Antibody Fv variants against the chaperone protein TorD

Target, chaperone protein TorD: MDEQEIREEVALAERRATLYWWFASMLCRELDSDQLNTLCSESGRVLLDALAEEPSLAPGCQKLRRALAGVQVLATPQLELAADYATAFLGDHLGSAPPYASVYVEPGGMMFQHPHQQMVQWLQQWQLAVSFDGNEPADHFAIMLDLMGNLVLKGVDSPEAQSAQSALLAEMLPPMRRWVTQCQRQPGFYAALAELLLAFVSLDQTLIEGEFSLAQ

Starting Fv, with heavy (HC) and light (LC) chains each numbered sequentially: VH: QVQLVQSGAEVKKPGSSVKVSCKASGYTFDDYEIHWVRQAPGQGLEWMGIIYPFSGRKRYNQRFKGRVTITADESTSTAYMELSSLRSEDTAVYYCARDWGRGPHFDYWGQGTLVTVSS VL: DIVMTQTPLSLSVTPGQPASISCRSSQSLLYRDGKTYLHWYLQKPGQSPQLLIYKVSNRFSGVPDRFSGSGSGTDFTLKISRVEAEDVGVYYCMQATHYPFTFGQGTKLEIK

Structure prediction before any mutation:
């Protein structure tokens, strides 16, 4: 195997993992001032420009840029994003979209369903620590994305970690599609972020499936 | 804008089957659950079951186990409920209802379909 | 199955007066996530049921603020602060914490 090809595979895995972890960090709680400043800086612009080179990601990137621009003209941009996060994800009203897989695949939209149980097993299997106080759901999309990032890196050396990526995507994508649809009832930064996230994860699934087919 | 339109009234003999349709419009069909609820004349409401068109997963009220089949056709945005081995006590108005999937509550209901079972 | 018991089964109210409907469950409706999946519906004469209150106390879109819900555990109440003519119909509570989902018997509200 060519040393250049190995370096390219590792580099690709590192870029994929970085994106999964970036989305996890953007979703796990409202952006603080430092994260907002970074996203609005040159480095944030370069990241969104790079993502938008992929045609399936460009619409989400454009929506995210518009939402950022709209927030930046307000008196307290970080507080406006915190309010958007709370409205989008933390309410228990009909317009809210809690970011937990159980809500979107199990009967009655209840938490602590099969996706939670599966995630507990996977986190234990891959020896990944998540703070649990007995009632914390493991199927928060940010946690699933964080696990995916770890599996992407481990997959370079591990056929089991590579197969686990497909299994996690199969568990995550169906509920995520419904969650993103629900997010659009509350237009804004987090609705745009959710749309971009779905486009990214869907694209990554397609690439993984294509890679598997070529290896056969 | 959201609408659930059900098929028309039916008269059936005991021992036969009925299949009621529920056509959805104004939203993305496979992103929401569909429930079936019935109401015998002058009586209260009885939950029959649920389908998740997105995943195809179903649950039935055990009272109807073996007699009720709930299906969905994503290409036509239509849910179906079939009740077999009909009895006179199955005479009721049958409703479909949409659910957000967050502690299920039925935000939009169909107009109802009267099924009369008589010999 | 969770039994839902409504009282009264029939209620006759002078317009402008308050009304109160009780719903009691045979088991706690508190779910593991700290939420309570108890809902209220109104079925006006000749119509399909319509959602009024979800998860104990949240008014559905378009429901007047004279309707309010309260309660916890096994005991729940729907209140109408000033009954109007359009409030006539049968009120149902429903629990969705436990399968199968079950409804109360209904409370018929009439105007004196």
């Amino acid at each position: 195997m060519d040393e250049q090809e190995i370096r390219e595979e590792v580099a690709l895995a590192e870029r994929r993992a970085t994106l999964y972890w970036w989305f996890a960090s953007m979703l796990c709680r409202e952006l603080d001032s430092d994260q907002l400043n970074t996203l609005c800086s040159e480095s944030g612009r370069v990241l969104l420009d790079a993502l938008a080179e992929e045609p399936s990601l460009a619409p989400g990137c454009q929506k995210l840029r518009r939402a950022l621009a709209g927030v930046q003209v307000l008196a307290t941009p970080q507080l406006e994003l915190a309010a958007d996060y709370a409205t989008a994800f933390l309410g228990d009203h009909l317009g809210s979209a809690p970011p937990y897989a159980s809500v979107y695949v199990e009967p009655g939209g209840m938490m602590f369903q099969h996706p939670h149980q599966q995630m507990v097993q996977w986190l234990q299997q891959w020896q990944l620590a998540v703070s649990f106080d007995g009632n914390e759901p493991a199927d928060h999309f940010a946690i699933m994305l964080d696990l995916m990032g770890n599996l992407v890196l481990k997959g370079v050396d591990s056929p089991e970690a590579q197969s686990a990526q497909s299994a996690l995507l199969a568990e995550m994508l169906p509920p995520m599609r419904r969650w993103v649809t629900q997010c659009q009832r509350q237009p804004g930064f987090y609705a745009a972020l959710a749309e971009l996230l779905l486009a990214f994860v869907s694209l990554d699934q397609t690439l993984i499936e294509g890679e598997f087919s070529l290896a056969q | 804008q959201v609408q659930l339109v059900q098929s028309g009234a039916e008269v059936k003999k005991p021992g036969s089957s009925v299949k009621v349709s529920c056509k959805a419009s104004g939203y993305t069909f496979d992103d929401y659950e569909i429930h079936w609820v019935r109401q015998a004349p002058g009586q209260g409401l009885e939950w029959m079951g649920i389908i998740y068109p997105f995943s195809g997963r179903k649950r039935y009220n055990q009272r109807f186990k073996g007699r009720v089949t709930i299906t969905a056709d994503e290409s036509t945005s239509t849910a179906y409920m079939e009740l077999s081995s009909l009895r006179s006590e199955d005479t009721a108005v049958y409703y479909c209802a949409r659910d957000w999937g967050r502690g299920p509550h039925f935000d939009y209901w169909g107009q109802g379909t009267l099924v009369t079972v008589s010999s | 199955d969770i039994v839902m018991t409504q009282t009264p089964l029939s209620l006759s109210v002078t317009p402008g007066q308050p009304a109160s409907i009780s719903c009691r469950s045979s088991q706690s409706l508190l779910y593991r996530d700290g939420k309570t999946y108890l809902h209220w519906y109104l079925q006006k004469p000749g119509q399909s049921p319509q959602l009024l209150i979800y998860k104990v106390s949240n008014r559905f879109s378009g429901v007047p603020d004279r309707f309010s819900g309260s309660g916890s555990g096994t005991d729940f109440t729907l209140k109408i602060s000033r009954v109007e003519a359009e409030d006539v119909g049968v009120y149902y509570c429903m629990q969705a914490t436990h399968y199968p989902f079950t409804f109360g018997q209904g409370t018929k509200l009439e105007i004196k």

All structures and effects on binding described here were computed from models of the complex, and none was measured.

The first variant combined HC E33->S with LC R32->L, and its predicted affinity turned out lower than that of the starting design. The changes removed an acid from CDR-H1 and a base from CDR-L1. Neither antibody could be placed reliably on TorD, so no contacts explained the loss. The starting design remained the current lead.

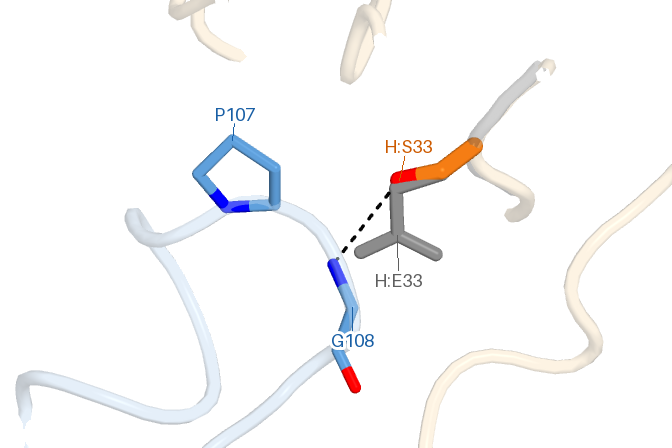
HC E33->S is shown near target P107 and G108, with the old binder laid onto the new pose, the old side chain gray, the new one orange and target residues blue. Only one of the repeated predictions is pictured each time, with dashes for its possible hydrogen bonds; some don't hold up in repeat predictions, and the text doesn't count them.

After HC R59->M and LC Y99->V, the modelled interface was plausibly less stable. Both changes put hydrophobic side chains in place of ones able to form hydrogen bonds, in CDR-H2 and CDR-L3 respectively. The binding geometry stayed uncertain, and neither change could be blamed alone.

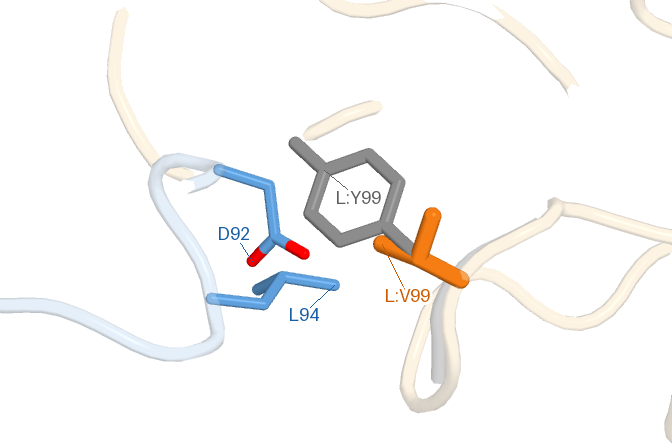
LC Y99->V is shown near target D92 and L94, with the old binder laid onto the new pose.

The pairing of HC E33->Q with LC Y99->M was predicted to be affinity-reducing. Glutamine kept the length of glutamate without its charge, while methionine replaced an aromatic ring with a flexible chain. Again there was no dependable complex to interpret, and the current lead stood.

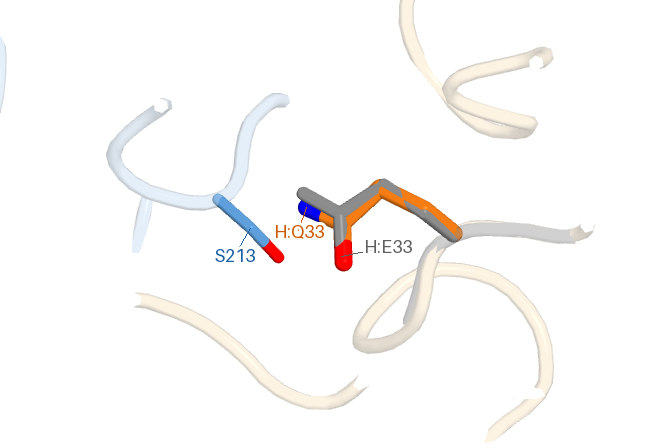
HC E33->Q is shown with target S213, with the old binder superimposed on the new pose.

Predicted affinity following HC E33->D and HC F54->Y turned out far higher, and the antibody now took up a defined position on the target. In CDR-H1, the shorter HC D33 rested against target P107 and hydrogen-bonded to the backbone of target G108, both in a loop. In CDR-H2, HC Y54 lay against target R178 and hydrogen-bonded to the backbone of target P174, both in a helix. The shorter acid may have fitted the loop better, and the added hydroxyl may have supplied an anchor on the helix, but their contributions were not separated. Both changes were carried forward.

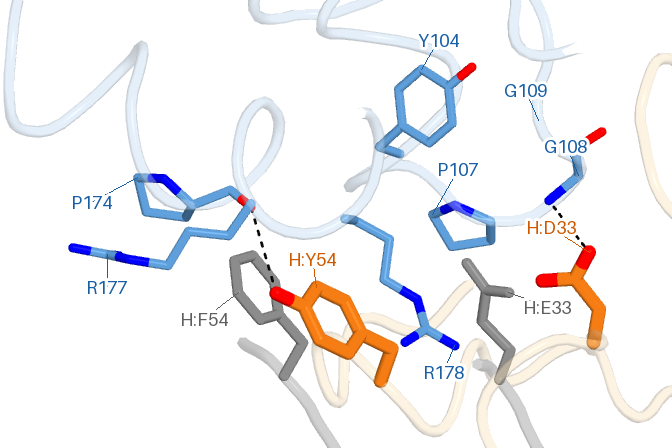
HC F54->Y and HC E33->D are shown among target residues including P107, G108, P174 and R178.

With HC G103->L in CDR-H3, the interface was predicted to be far less stable. The glycine had made a backbone-to-backbone hydrogen bond with target G108, whereas the leucine variant had no reliable placement at all. Such a close approach of two main chains probably left little room for a bulky side chain. Glycine was retained.

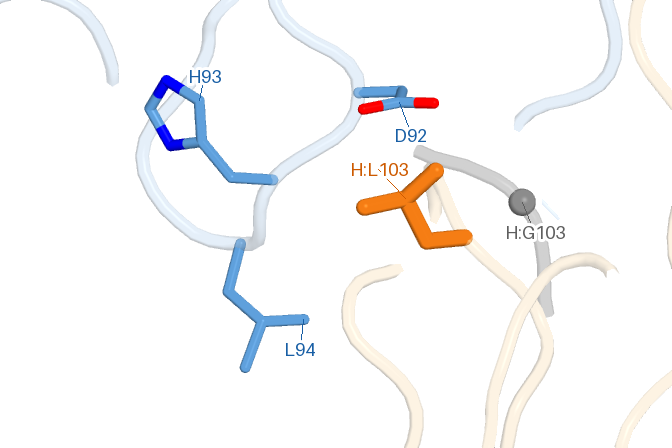
HC G103->L is shown near target D92, H93 and L94, with the old binder laid onto the new pose.

HC R59->W, in CDR-H2, was classed by the prediction as affinity-reducing. Arginine had formed a salt bridge with target E106 and a hydrogen bond with target Q113, while tryptophan found no consistent partner. Elsewhere, HC D30 and HC W100 gained packing against target R178 and R185 respectively, and LC Y99 lost its hydrogen bond to the backbone of target P107. The new packing apparently did not repay the lost polar contacts, and the change was dropped.

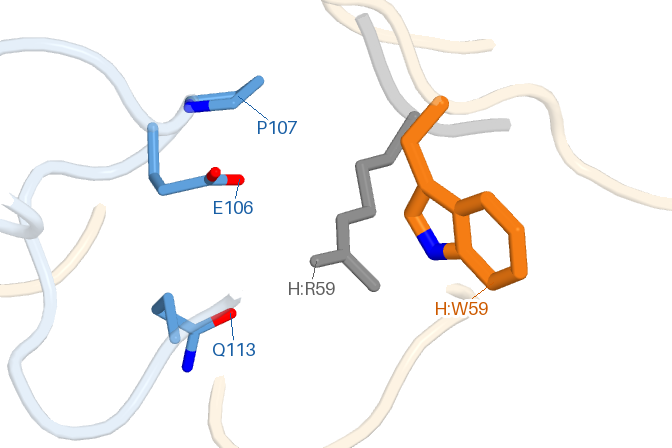
HC R59->W is shown with target E106, P107 and Q113.

Computed affinity following HC D33->E and HC R57->H came out far lower. In the current lead, HC R57 of CDR-H2 had lain across target V105 and P107 and formed a salt bridge with target E106, while HC D33 held target P107 and G108. The variant no longer had a trustworthy pose. Histidine, shorter and mostly neutral, was unlikely to preserve the salt bridge, and the longer glutamate may have fitted the loop poorly. Either or both could have been responsible, and neither was kept.

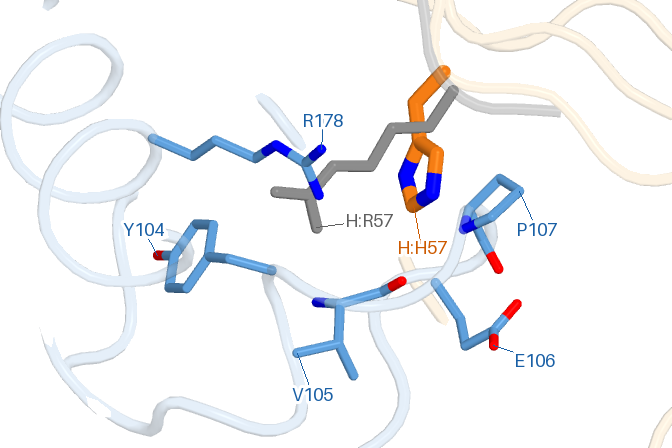
HC R57->H is shown near target V105, E106 and P107, with the old binder superimposed on the new pose.

The modelled interface after HC R59->Y was plausibly more stable. Tyrosine gave up the salt bridge to target E106 and the bond to target Q113, but it hydrogen-bonded to E106 and packed against target P107. An unfavorable approach between the positive charges of HC R102 and target R185 disappeared, as did the LC Y99 bond to the target backbone. Both had also disappeared with tryptophan, so the likelier source of the gain was tyrosine's ability to contact the acid and the proline together. This variant became the current lead.

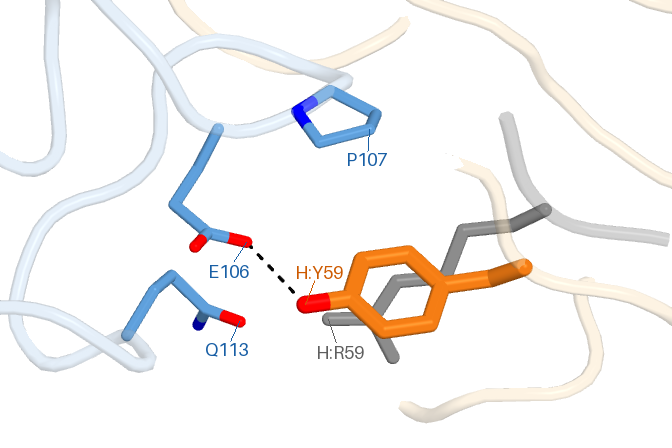
HC R59->Y is shown with target E106, P107 and Q113.

HC Y52->G, also in CDR-H2, was predicted to be strongly affinity-reducing. The tyrosine had covered target Y104, V105 and P107 and hydrogen-bonded to the backbone of Y104, whereas glycine only grazed P107. CDR-H1 contacts shifted too. HC D30 and HC D31 lost their salt bridges to target R178, and HC D33 lost its packing against target P107. New contacts, including hydrogen bonds to target R178 and R185, evidently did not compensate, and the change was discarded.

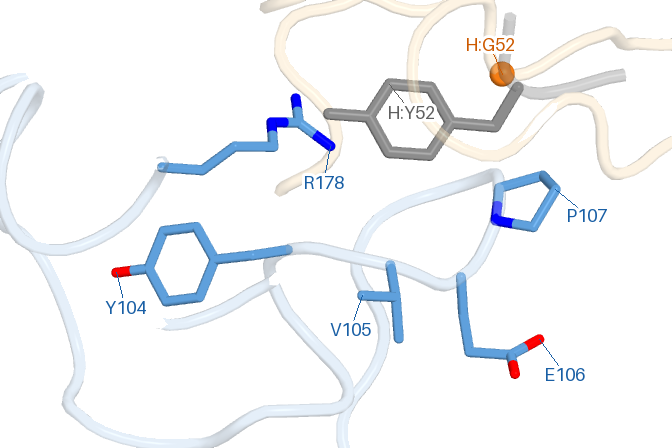
HC Y52->G is shown with target Y104, V105, E106, P107 and R178.

Expected affinity following HC R102->L in CDR-H3 turned out lower. Arginine had packed against target P98 and V103 and hydrogen-bonded to target Q182 and the backbone of target S96. Leucine kept only the P98 contact, and LC Y31 also lost its packing against target M111. The site seemed to need both the reach and the polar tip of arginine, which stayed in the current lead.

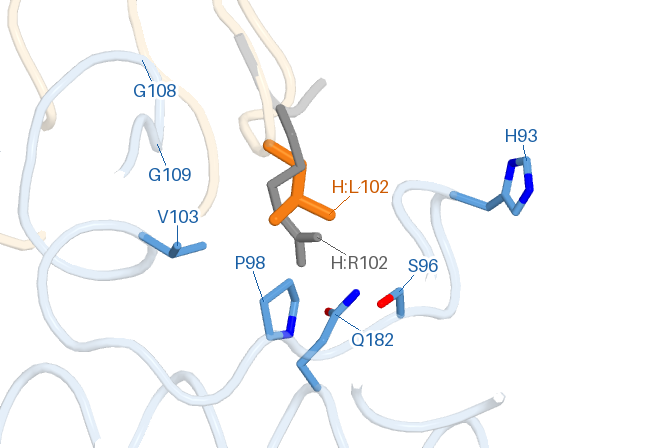
HC R102->L is shown among target residues including S96, P98, V103 and Q182.

After HC Y52->S, the predicted interface was plausibly more stable. Serine retained only the contact with target P107, but HC Y54 gained packing against target V105, HC R102 reached target L94, and HC D31 added a backbone hydrogen bond with target R178. As with glycine, the HC D30 salt bridge and the HC D33 packing were lost, although here the HC D31 salt bridge survived. A small side chain may have let neighboring residues settle against the target while giving support that glycine could not. The change was carried forward.

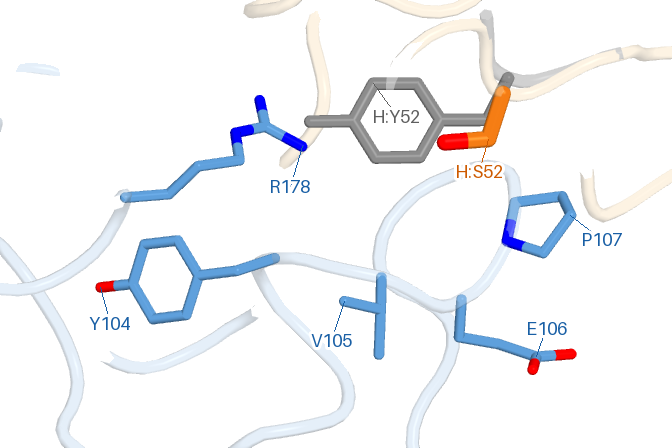
HC Y52->S is shown with target Y104, V105, E106, P107 and R178.

The prediction marked HC G101->V in CDR-H3 as strongly affinity-reducing. Glycine had only brushed target V103, G108 and G109. Valine packed against V103, and HC R57 and HC R102 picked up new hydrogen bonds. However, HC G103 lost its backbone bond to target G108, and HC R102 lost its contacts with target L94 and Q182. The branched side chain probably pushed CDR-H3 out of its close fit, so the current lead kept glycine.

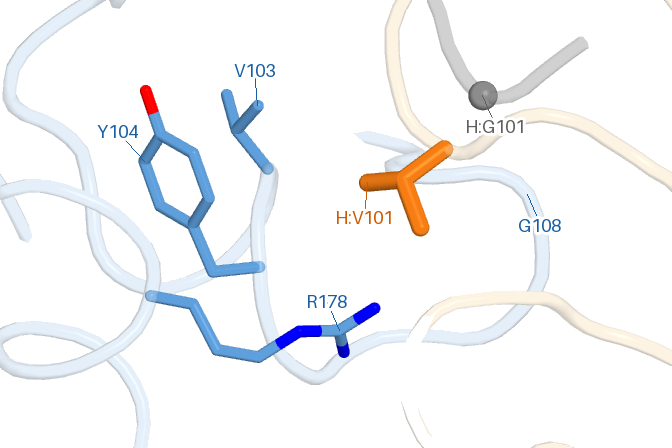
HC G101->V is shown with target V103, Y104, G108 and R178.

Modelled affinity following HC G103->T came out lower. The backbone hydrogen bond with target G108 survived, and HC D33 regained packing against target P107, while HC R102 lost its contact with target L94. These small shifts did not clearly explain the result. Taken with the leucine variant, it suggested that this position depended on glycine's small size or backbone freedom. Threonine was not kept.

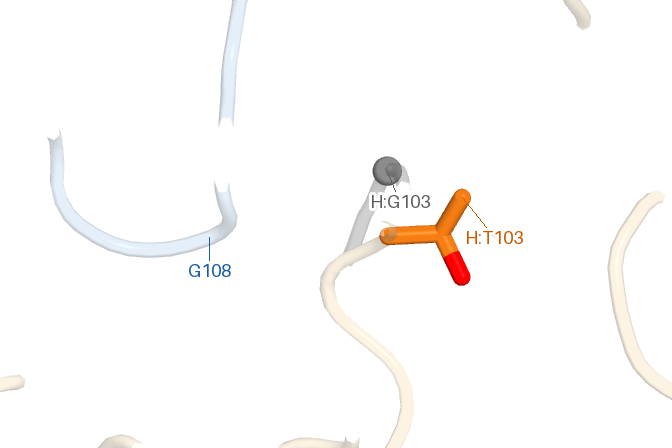
HC G103->T is shown with target G108.

The computed interface after HC D33->F was plausibly a little more stable. Aspartate had offered a hydrogen bond to the backbone of target G108, whereas phenylalanine lay along target E106, P107, G108 and G109. A proline followed by glycines presents a surface that can suit an aromatic ring. The gain may have been limited by losses elsewhere, namely the HC D31 backbone bond with target R178, HC R102 packing against target L94, and LC Y31 packing against target M111. The change was kept.

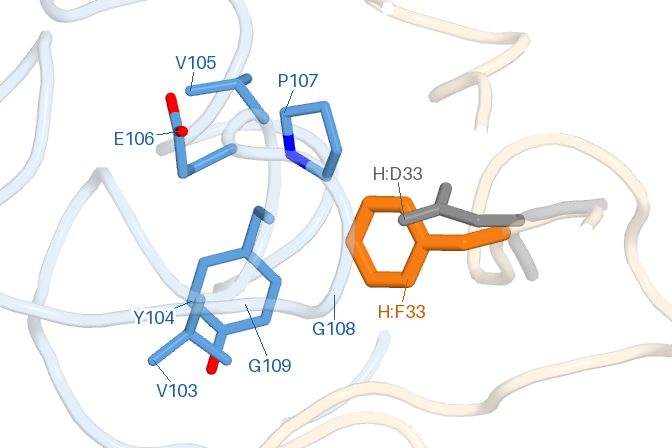
HC D33->F is shown beside the target stretch from V103 to G109.

That variant was the best overall. It carried HC E33->F, Y52->S, F54->Y and R59->Y with an unchanged LC, and was predicted to bind far better than the starting design, although confidence in its interface was only moderate.

Final Fv: VH: QVQLVQSGAEVKKPGSSVKVSCKASGYTFDDYFIHWVRQAPGQGLEWMGIISPYSGRKYYNQRFKGRVTITADESTSTAYMELSSLRSEDTAVYYCARDWGRGPHFDYWGQGTLVTVSS VL: DIVMTQTPLSLSVTPGQPASISCRSSQSLLYRDGKTYLHWYLQKPGQSPQLLIYKVSNRFSGVPDRFSGSGSGTDFTLKISRVEAEDVGVYYCMQATHYPFTFGQGTKLEIK

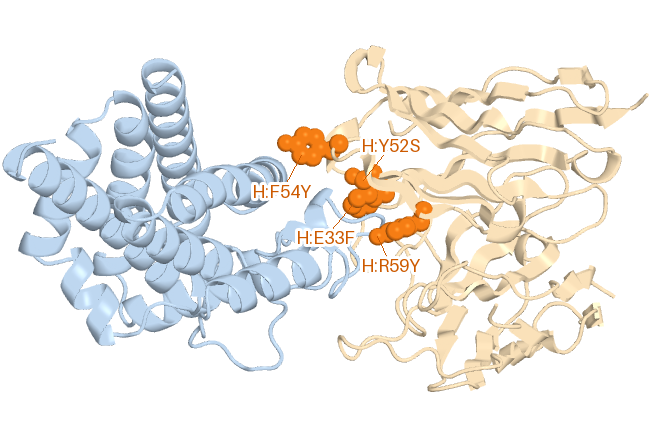
The whole final complex is shown with the target pale blue, the binder pale orange and the side chains that differ from the start as orange spheres.

The predictions favored a binder built around target V105 to M110. Target P107 was surrounded by HC F33, I50, S52, R57 and Y59, while target E106 took a salt bridge from HC R57 and a hydrogen bond from HC Y59. The preferred side chains were an aromatic ring at HC 33, by a slight margin over aspartate, a small serine at HC 52, and a ring with a hydroxyl at HC 59. In CDR-H3, glycines at HC 101 and 103 appeared to let the backbone meet target G108, with a long, polar arginine between them.

On the neighboring helix, the models placed HC Y54 against target P174 and R178, and paired the acidic HC D31 with R178. Further support came from HC W100 against target H93 and L94, LC Y31 and Y37 against target M110, LC R32 against target F112, and LC K35 and K55 paired with target D92, though none of these was tested alone. The predictions argued against larger side chains at HC 101 or 103, glycine at HC 52, tryptophan at HC 59, leucine at HC 102, and the combination of glutamate at HC 33 with histidine at HC 57.